# A nanobody against bacterial thioredoxin 1, side chain by side chain

The target, bacterial thioredoxin 1: MNDSYAPVEPSRSEVDSLSGPTLIEFGAPWCGICKMAQPLLAKALAEVPPLRHLKIEDASGRPLGRSFGIKLWPTLIFMRDGKELARLVRPDSADAIRRELGELLHAARR

The starting nanobody: EVQLVESGGGLVQPGGSLTLSCAASGSVSSIYTMAWYRQAPGKKRELVAEIFKSGATNYMDSVKGRFTISRDNAKNSVYLQMNSLRAEDTAVYYCAARVVIGGSPGYLHWGQGTLVTVSS

Modelled complex:
């Protein structure tokens, strides 16, 4: 699992250019709800094949989060081939995360 | 068209270090992301690290803290500094460039690969 938030973020066009499944995690290292979500995310990621996981430090004024309309942390964006397929805002169960990861990876097989 | 040329592979002992290099030429303005992938015998090719034009980086979990990807935009080159090498890092390493034309999801252009063997 990716444990560190990236201090430098990719542009929205760079993210949109990615092919295949991508999980984008928006949050911050000081965010208490983000910290509580980390073990849930780790459990869910351990139960699926590896995929691209972008862990983005967000803040007001940061363009990537604004381009996705991020308002609360953590937010998980489930993307494939430049398209958002789903999101979870402040997930509170590993099963909810795992279900979305399964749906994302199932779509990649089509 | 984009051409990618890798170098820097070789035989190294566990705990050792190597630097892989990849130079891009041709239509380099189309390159959004440069990356390193690896393929061990009998395994699928997997993303090791990627770096965006913006300078953002992403690493697979097993190499985080040991590998560093960097990019020299003036030379259109990407590097992978590999430290604290382990036997499981043995693989052919491929440079890749994500080329974007027309705003569609990009496609990967691949180098020829360079072999890294970690063995005592």
């Amino acid at each position: 699992m990716n444990d560190s938030y990236a201090p430098v973020e990719p542009s929205r066009s760079e993210v949109d250019s990615l092919s295949g499944p991508t999980l984008i995690e928006f949050g911050a290292p000081w965010c208490g709800i983000c910290k509580m979500a980390q073990p849930l995310l780790a459990k869910a990621l351990a139960e699926v094949p590896p995929l691209r996981h972008l862990k983005i430090e967000d803040a007001s004024g940061r363009p990537l989060g604004r381009s996705f309309g991020i308002k609360l942390w953590p937010t998980l964006i489930f993307m494939r081939d430049g398209k958002e397929l789903a999101r979870l805002v402040r997930p509170d169960s590993a099963d909810a995360i795992r279900r979305e990861l399964g749906e994302l990876l199932h779509a990649a097989r089509r | 068209e984009v051409q990618l040329v890798e170098s820097g592979g070789g035989l190294v002992q566990p705990g050792g270090s190597l630097t892989l290099s990849c130079a891009a030429s041709g239509s380099v303005s189309s390159i959004y992301t440069m990356a390193w992938y690896r393929q061990a015998p009998g395994k699928k090719r997997e993303l090791v690290a990627e770096i965006f034009k913006s300078g953002a980086t992403n690493y697979m979990d097993s190499v985080k803290g040991r590998f560093t990807i960097s990019r020299d935009n003036a030379k259109n080159s990407v590097y992978l500094q590999m430290n604290s090498l382990r036997a499981e890092d043995t693989a052919v390493y491929y440079c890749a460039a994500r080329v974007v034309i027309g705003g569609s999801p990009g496609y990967l252009h691949w180098g020829q690969g360079t072999l890294v063997t970690v063995s005592s």

The site combined the target's N-terminal stretch, a short helix carrying E14 and S17, the adjoining L18 and S19, and nearby R52, L54 and D81. All three nanobody CDR loops touched it. Numbering is sequential along each chain.

Every structure and outcome here was predicted by computer, and none was tested at the bench. Each mutant was built on the incumbent, the best design so far, and compared with it.

## Around target R52

The first mutant was Y32->L/E50->M. In CDR1, Y32 had rested on target S13, E14 and S17, while E50 in CDR2 formed a salt bridge with target R52. The pair was computed to be strongly unfavorable. No reliable binding pose emerged, perhaps because an aromatic face and a charge pair disappeared together.

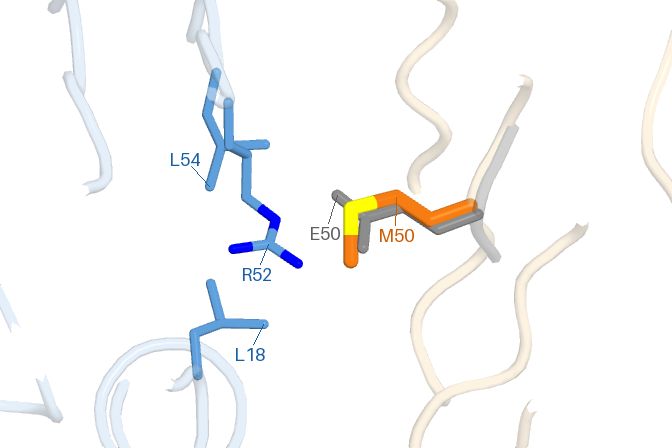
E50->M overlaid on the incumbent's pose, with the old side chain gray, the new one orange, and target L18, R52 and L54 blue. Only one of the repeated predictions is pictured each time, with dashes for its possible hydrogen bonds; the discussion ignores those that don't recur across predictions.

A56->S/R98->Y replaced a CDR2 alanine lying against target V8, E9 and P10, and a CDR3 arginine that touched target S17 and L18, hydrogen-bonded to S19 and sat near positively charged R52. It was computed to be much less favorable, with no dependable placement. A rigid ring may have fitted poorly where arginine could bend.

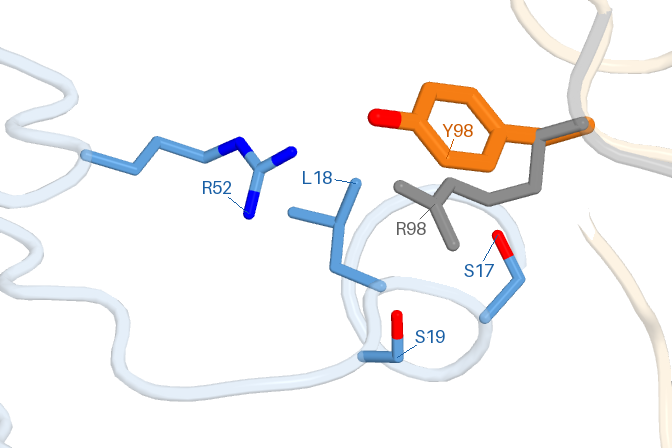
R98->Y overlaid near target S17, L18, S19 and R52.

## Facing target E14 and D81

In K53->R/P105->S, the lysine had made a backbone hydrogen bond to target E14, and the proline had leaned on target D81. The result was computed to be highly unfavorable, and the pose was uncertain. Losing proline's rigidity might have loosened CDR3.

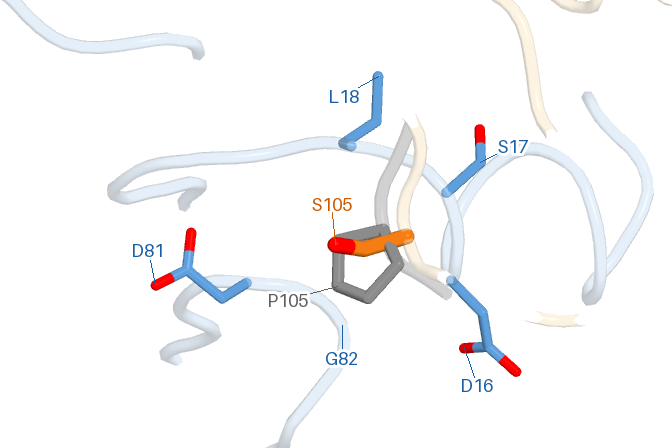
P105->S overlaid near target D16, S17 and D81.

K53->H/P105->S revisited those contacts with histidine at 53. It too was computed to be very unfavorable and lacked a clear pose. The shared serine was a suspect, although it was never tried alone.

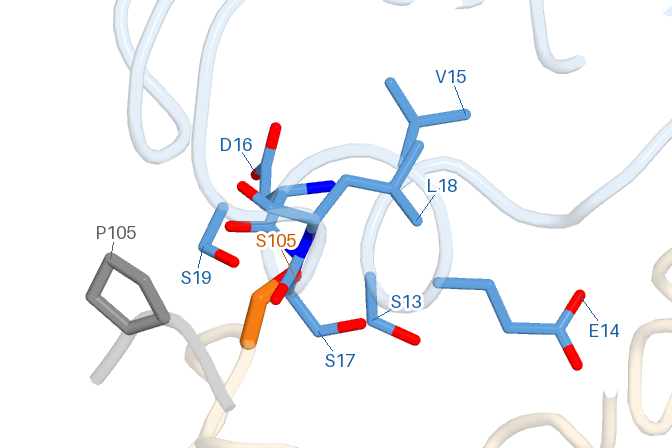
P105->S overlaid beside target S13 through S19.

## CDR2 and the end of the target helix

K53->R/R98->Y altered the residues bonded to target E14 and S19, respectively. This combination was computed to be sharply unfavorable. With no trustworthy pose, the contacts offered no explanation.

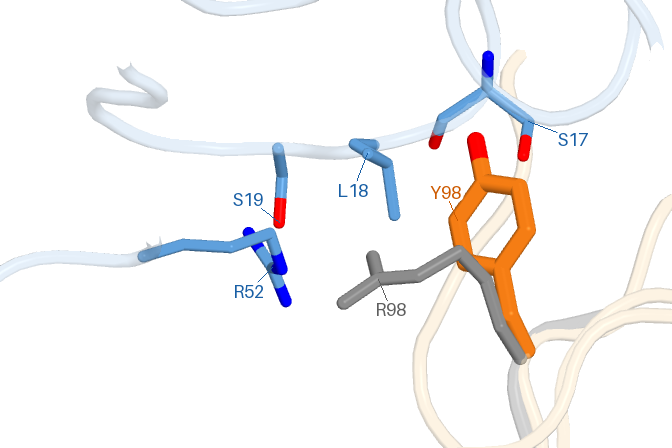
R98->Y overlaid beside target S17 through S19 and R52.

Next came S54->I/G55->P. S54 had hydrogen-bonded to target E9's backbone and twice to E14, while G55 only grazed target V8. The changes were computed to be strongly unfavorable, leaving the complex unresolved. Removing the hydroxyl and constraining the backbone with proline could each have disrupted this turn.

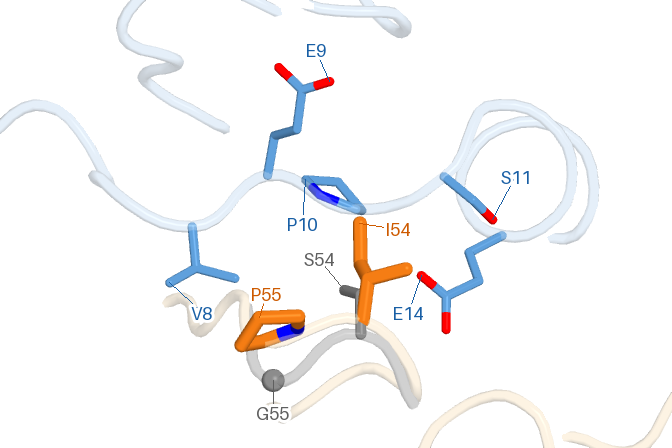
S54->I/G55->P overlaid near target V8, E9 and E14.

N58->V/R98->Y changed an asparagine resting on target L54 and the arginine beside target S19. Computed to be far less favorable, it could not be placed reliably. Tyrosine was again a plausible cause, though valine may have contributed.

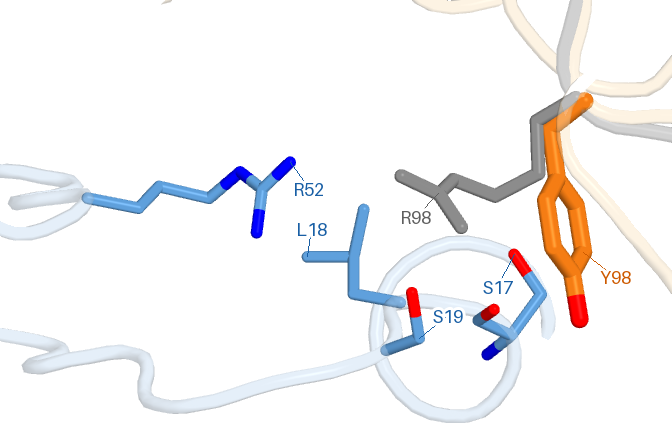
R98->Y overlaid among target S17, L18, S19 and R52.

A56->R/R98->K enlarged the alanine facing target V8 through P10 and swapped the positive side chain near target R52 for another. The outcome was computed to be heavily unfavorable, with no settled pose. Arginine may have crowded position 56, while lysine would have preserved any charge repulsion.

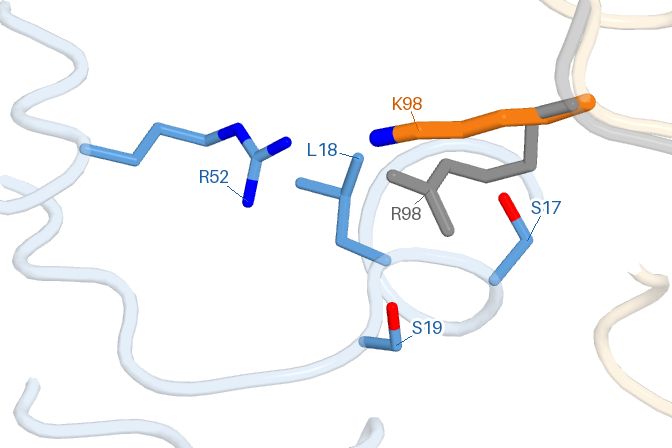
R98->K overlaid near target S19 and R52.

G55->R/R98->Q replaced the glycine skimming target V8 and the arginine bonded to target S19. It was computed to be favorable and became the incumbent. R55 found no consistent partner, whereas Q98 stayed against target S17 and L18 and hydrogen-bonded to both the side chain and backbone of S19. The extra bond and the removal of positive charge near target R52 probably helped, though an indirect effect of R55 remained possible.

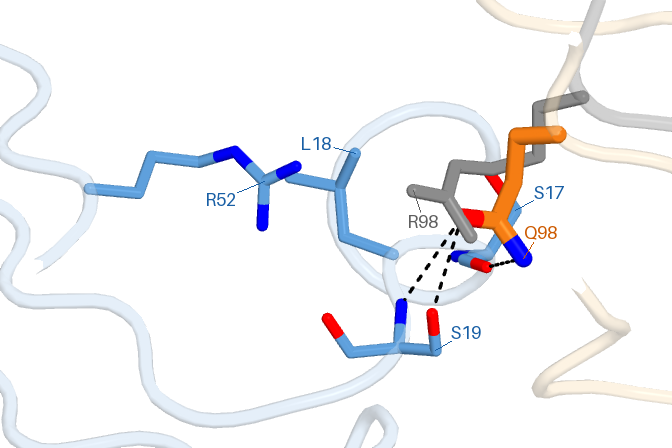
R98->Q with target S17, L18, S19 and R52.

## The surface around target P10 and L18

With R55 and Q98 carried forward, A56->F/Q98->Y put rings in place of the alanine against target V8 through P10 and the glutamine bonded to target S19. This was computed to be strongly unfavorable. F56 touched target A6, E9, P10 and I56, while Y98 lay against target L18 and S19 and hydrogen-bonded to R52. These contacts apparently did not repay the lost V8 packing and S19 bonds.

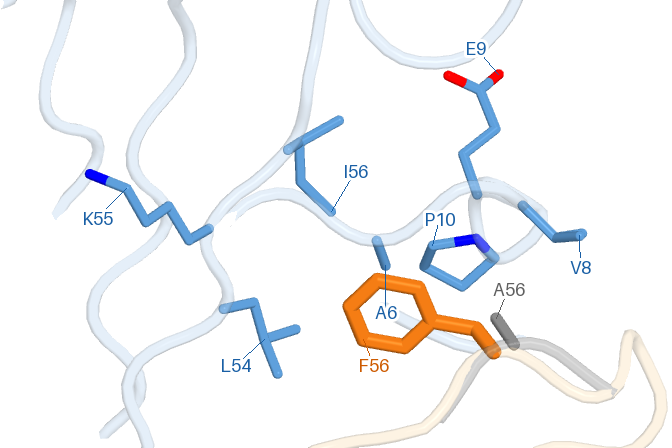
A56->F with target A6, V8, E9, P10 and I56.

In T33->I/P105->L, the threonine had only brushed target S17 and L18, and the proline had met target D81. The mutant was computed to be much less favorable. I33 reached target L18, and L105 touched target S17, L18 and D81. However, Q98 lost its packing against L18, suggesting that the bulkier neighbors displaced it.

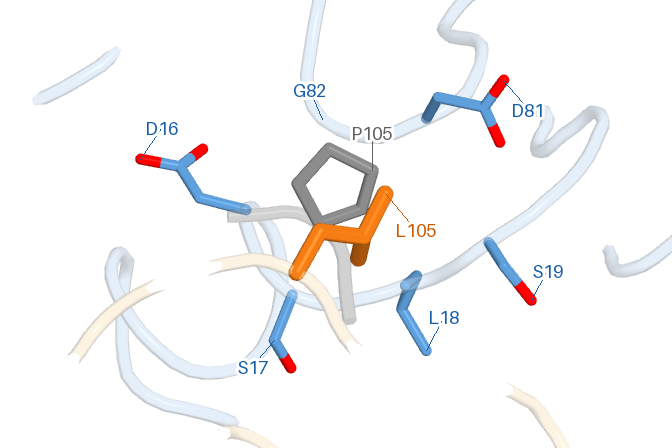
P105->L with target S17, L18 and D81.

Y32->I/F52->M removed two rings: in this incumbent, Y32 covered target E14 and S17, and F52 covered target P10, E14, L18 and L54. The exchange was computed to be very unfavorable. I32 lost target S17, M52 lost target L54, and A56 and Q98 each shed some packing. Framework residues D61 and K64 gained contacts with target M1 and N2, but the broad aromatic faces seemed to matter more.

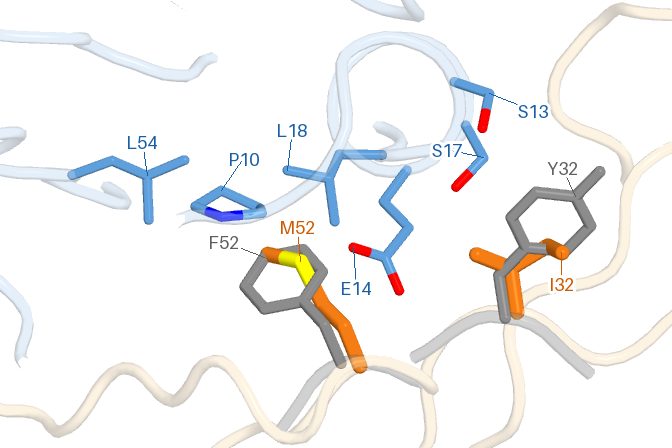
Y32->I/F52->M with target P10, E14, S17, L18 and L54.

A56->S/V100->I modestly enlarged the alanine on target V8 through P10 and a CDR3 valine on target S17. It was computed to be highly unfavorable. S56 hydrogen-bonded to target V8's backbone, I100 still touched target S17, and N58 gained a bond to target H53's backbone. These contacts did not explain the setback.

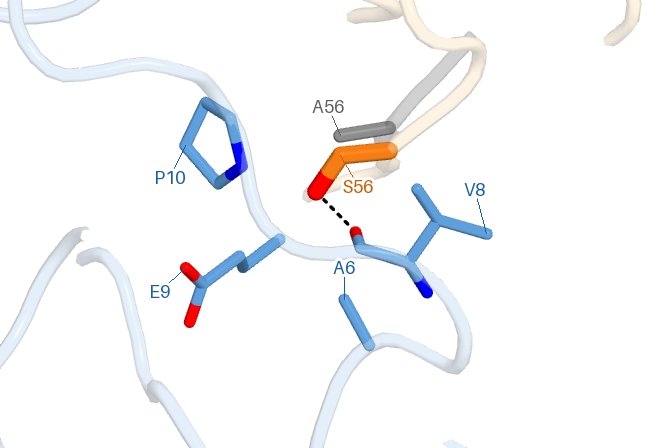
A56->S with target V8, E9 and P10.

## The CDR3 loop and its CDR2 neighbors

P105->Y/G106->W replaced the proline on target D81 and a glycine lightly touching target S17 and S19. The pair was computed to be sharply unfavorable, and no credible pose appeared. Two large rings may have been incompatible with a bend shaped by proline and glycine.

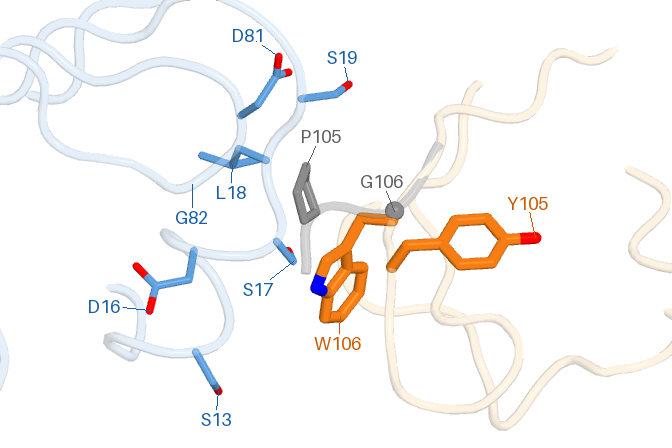
P105->Y/G106->W overlaid near target S17, S19 and D81.

A56->S/S104->N changed the alanine beside target V8 through P10 and a serine with no regular target partner. It was computed to be far less favorable, with an uncertain placement. Burying a hydroxyl at 56 might have been costly, but that change was never isolated.

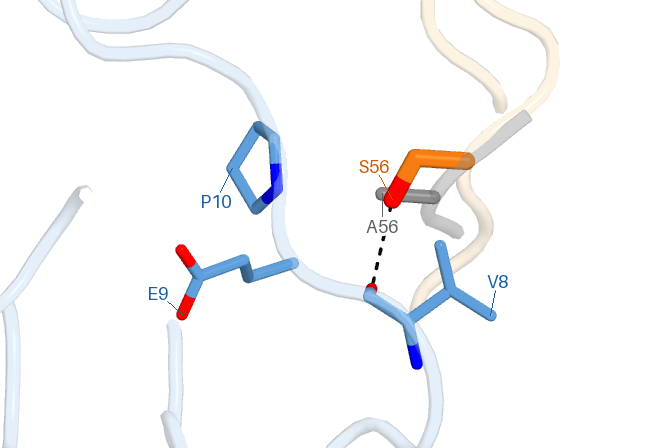
A56->S beside target V8 through P10.

K53->R/Q98->I altered the lysine whose backbone bonded to target E14 and the glutamine bonded to target S19. The effect was computed to be strongly unfavorable, and the binding mode was unclear. One likely cost was that isoleucine could not reproduce the amide's hydrogen bonds.

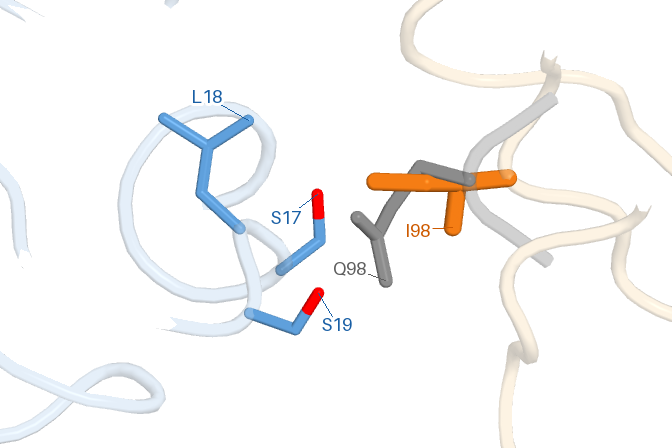
Q98->I overlaid near target S17, L18 and S19.

K53->N/Q98->N put asparagine at the same two positions, facing target E14 and S19. Computed to be favorable, it took over as incumbent. N53 kept the backbone bond to target E14, while the shorter N98 gave up target L18 and S19 and bonded to the backbone and side chain of S17. That geometry may have suited the helix end better, although removing lysine's charge could also have contributed.

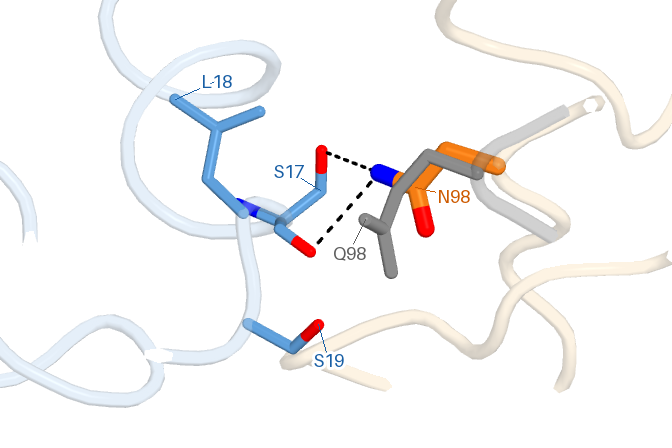
Q98->N with target S17, L18 and S19.

On that background, N98->S/P105->F replaced the asparagine bonded to target S17 and the proline now resting on target S19 and D81. It was computed to be heavily unfavorable. S98 scarcely reached target S17, F105 touched target S17 and D81, and S104 lost contact with target D16. Serine was probably too short, and phenylalanine may have shifted the loop.

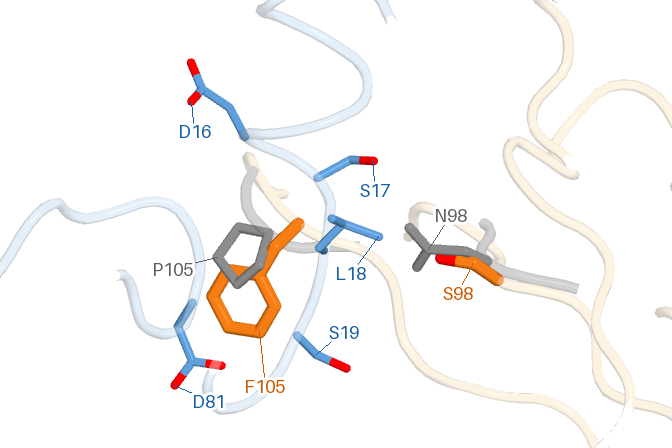
N98->S/P105->F with target D16, S17, S19 and D81.

## The whole interface

The best design overall: EVQLVESGGGLVQPGGSLTLSCAASGSVSSIYTMAWYRQAPGKKRELVAEIFNSRATNYMDSVKGRFTISRDNAKNSVYLQMNSLRAEDTAVYYCAANVVIGGSPGYLHWGQGTLVTVSS

It differed from the start by K53->N/G55->R/R98->N and was computed to be far more favorable, although confidence in its predicted interface was only moderate.

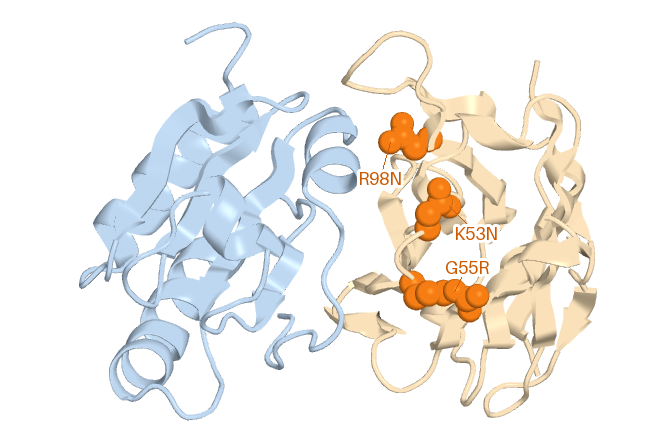
The final complex, with the target pale blue, the nanobody pale orange and the changed side chains as orange spheres.

Because changes always came in pairs, preferences at single positions remained inferences. The predictions favored aromatic Y32 and F52 over the target helix, acidic E50 opposite target R52, a hydroxyl at 54 for target E14, and a small alanine at 56 against target V8 through P10. Position 53 bonded through its backbone, N58 rested on target L54, and framework D61 and K64 met the target's N-terminus.

In CDR3, they favored a neutral amide at 98, able to hydrogen-bond with target S17 or S19, with P105 kept against target D81 and G106 bonded backbone to backbone with target S17. They argued against positive charge or hydrophobic bulk at 98, larger side chains at 56, and replacing the proline and glycine at 105 and 106, even where a substitute reached more of the target.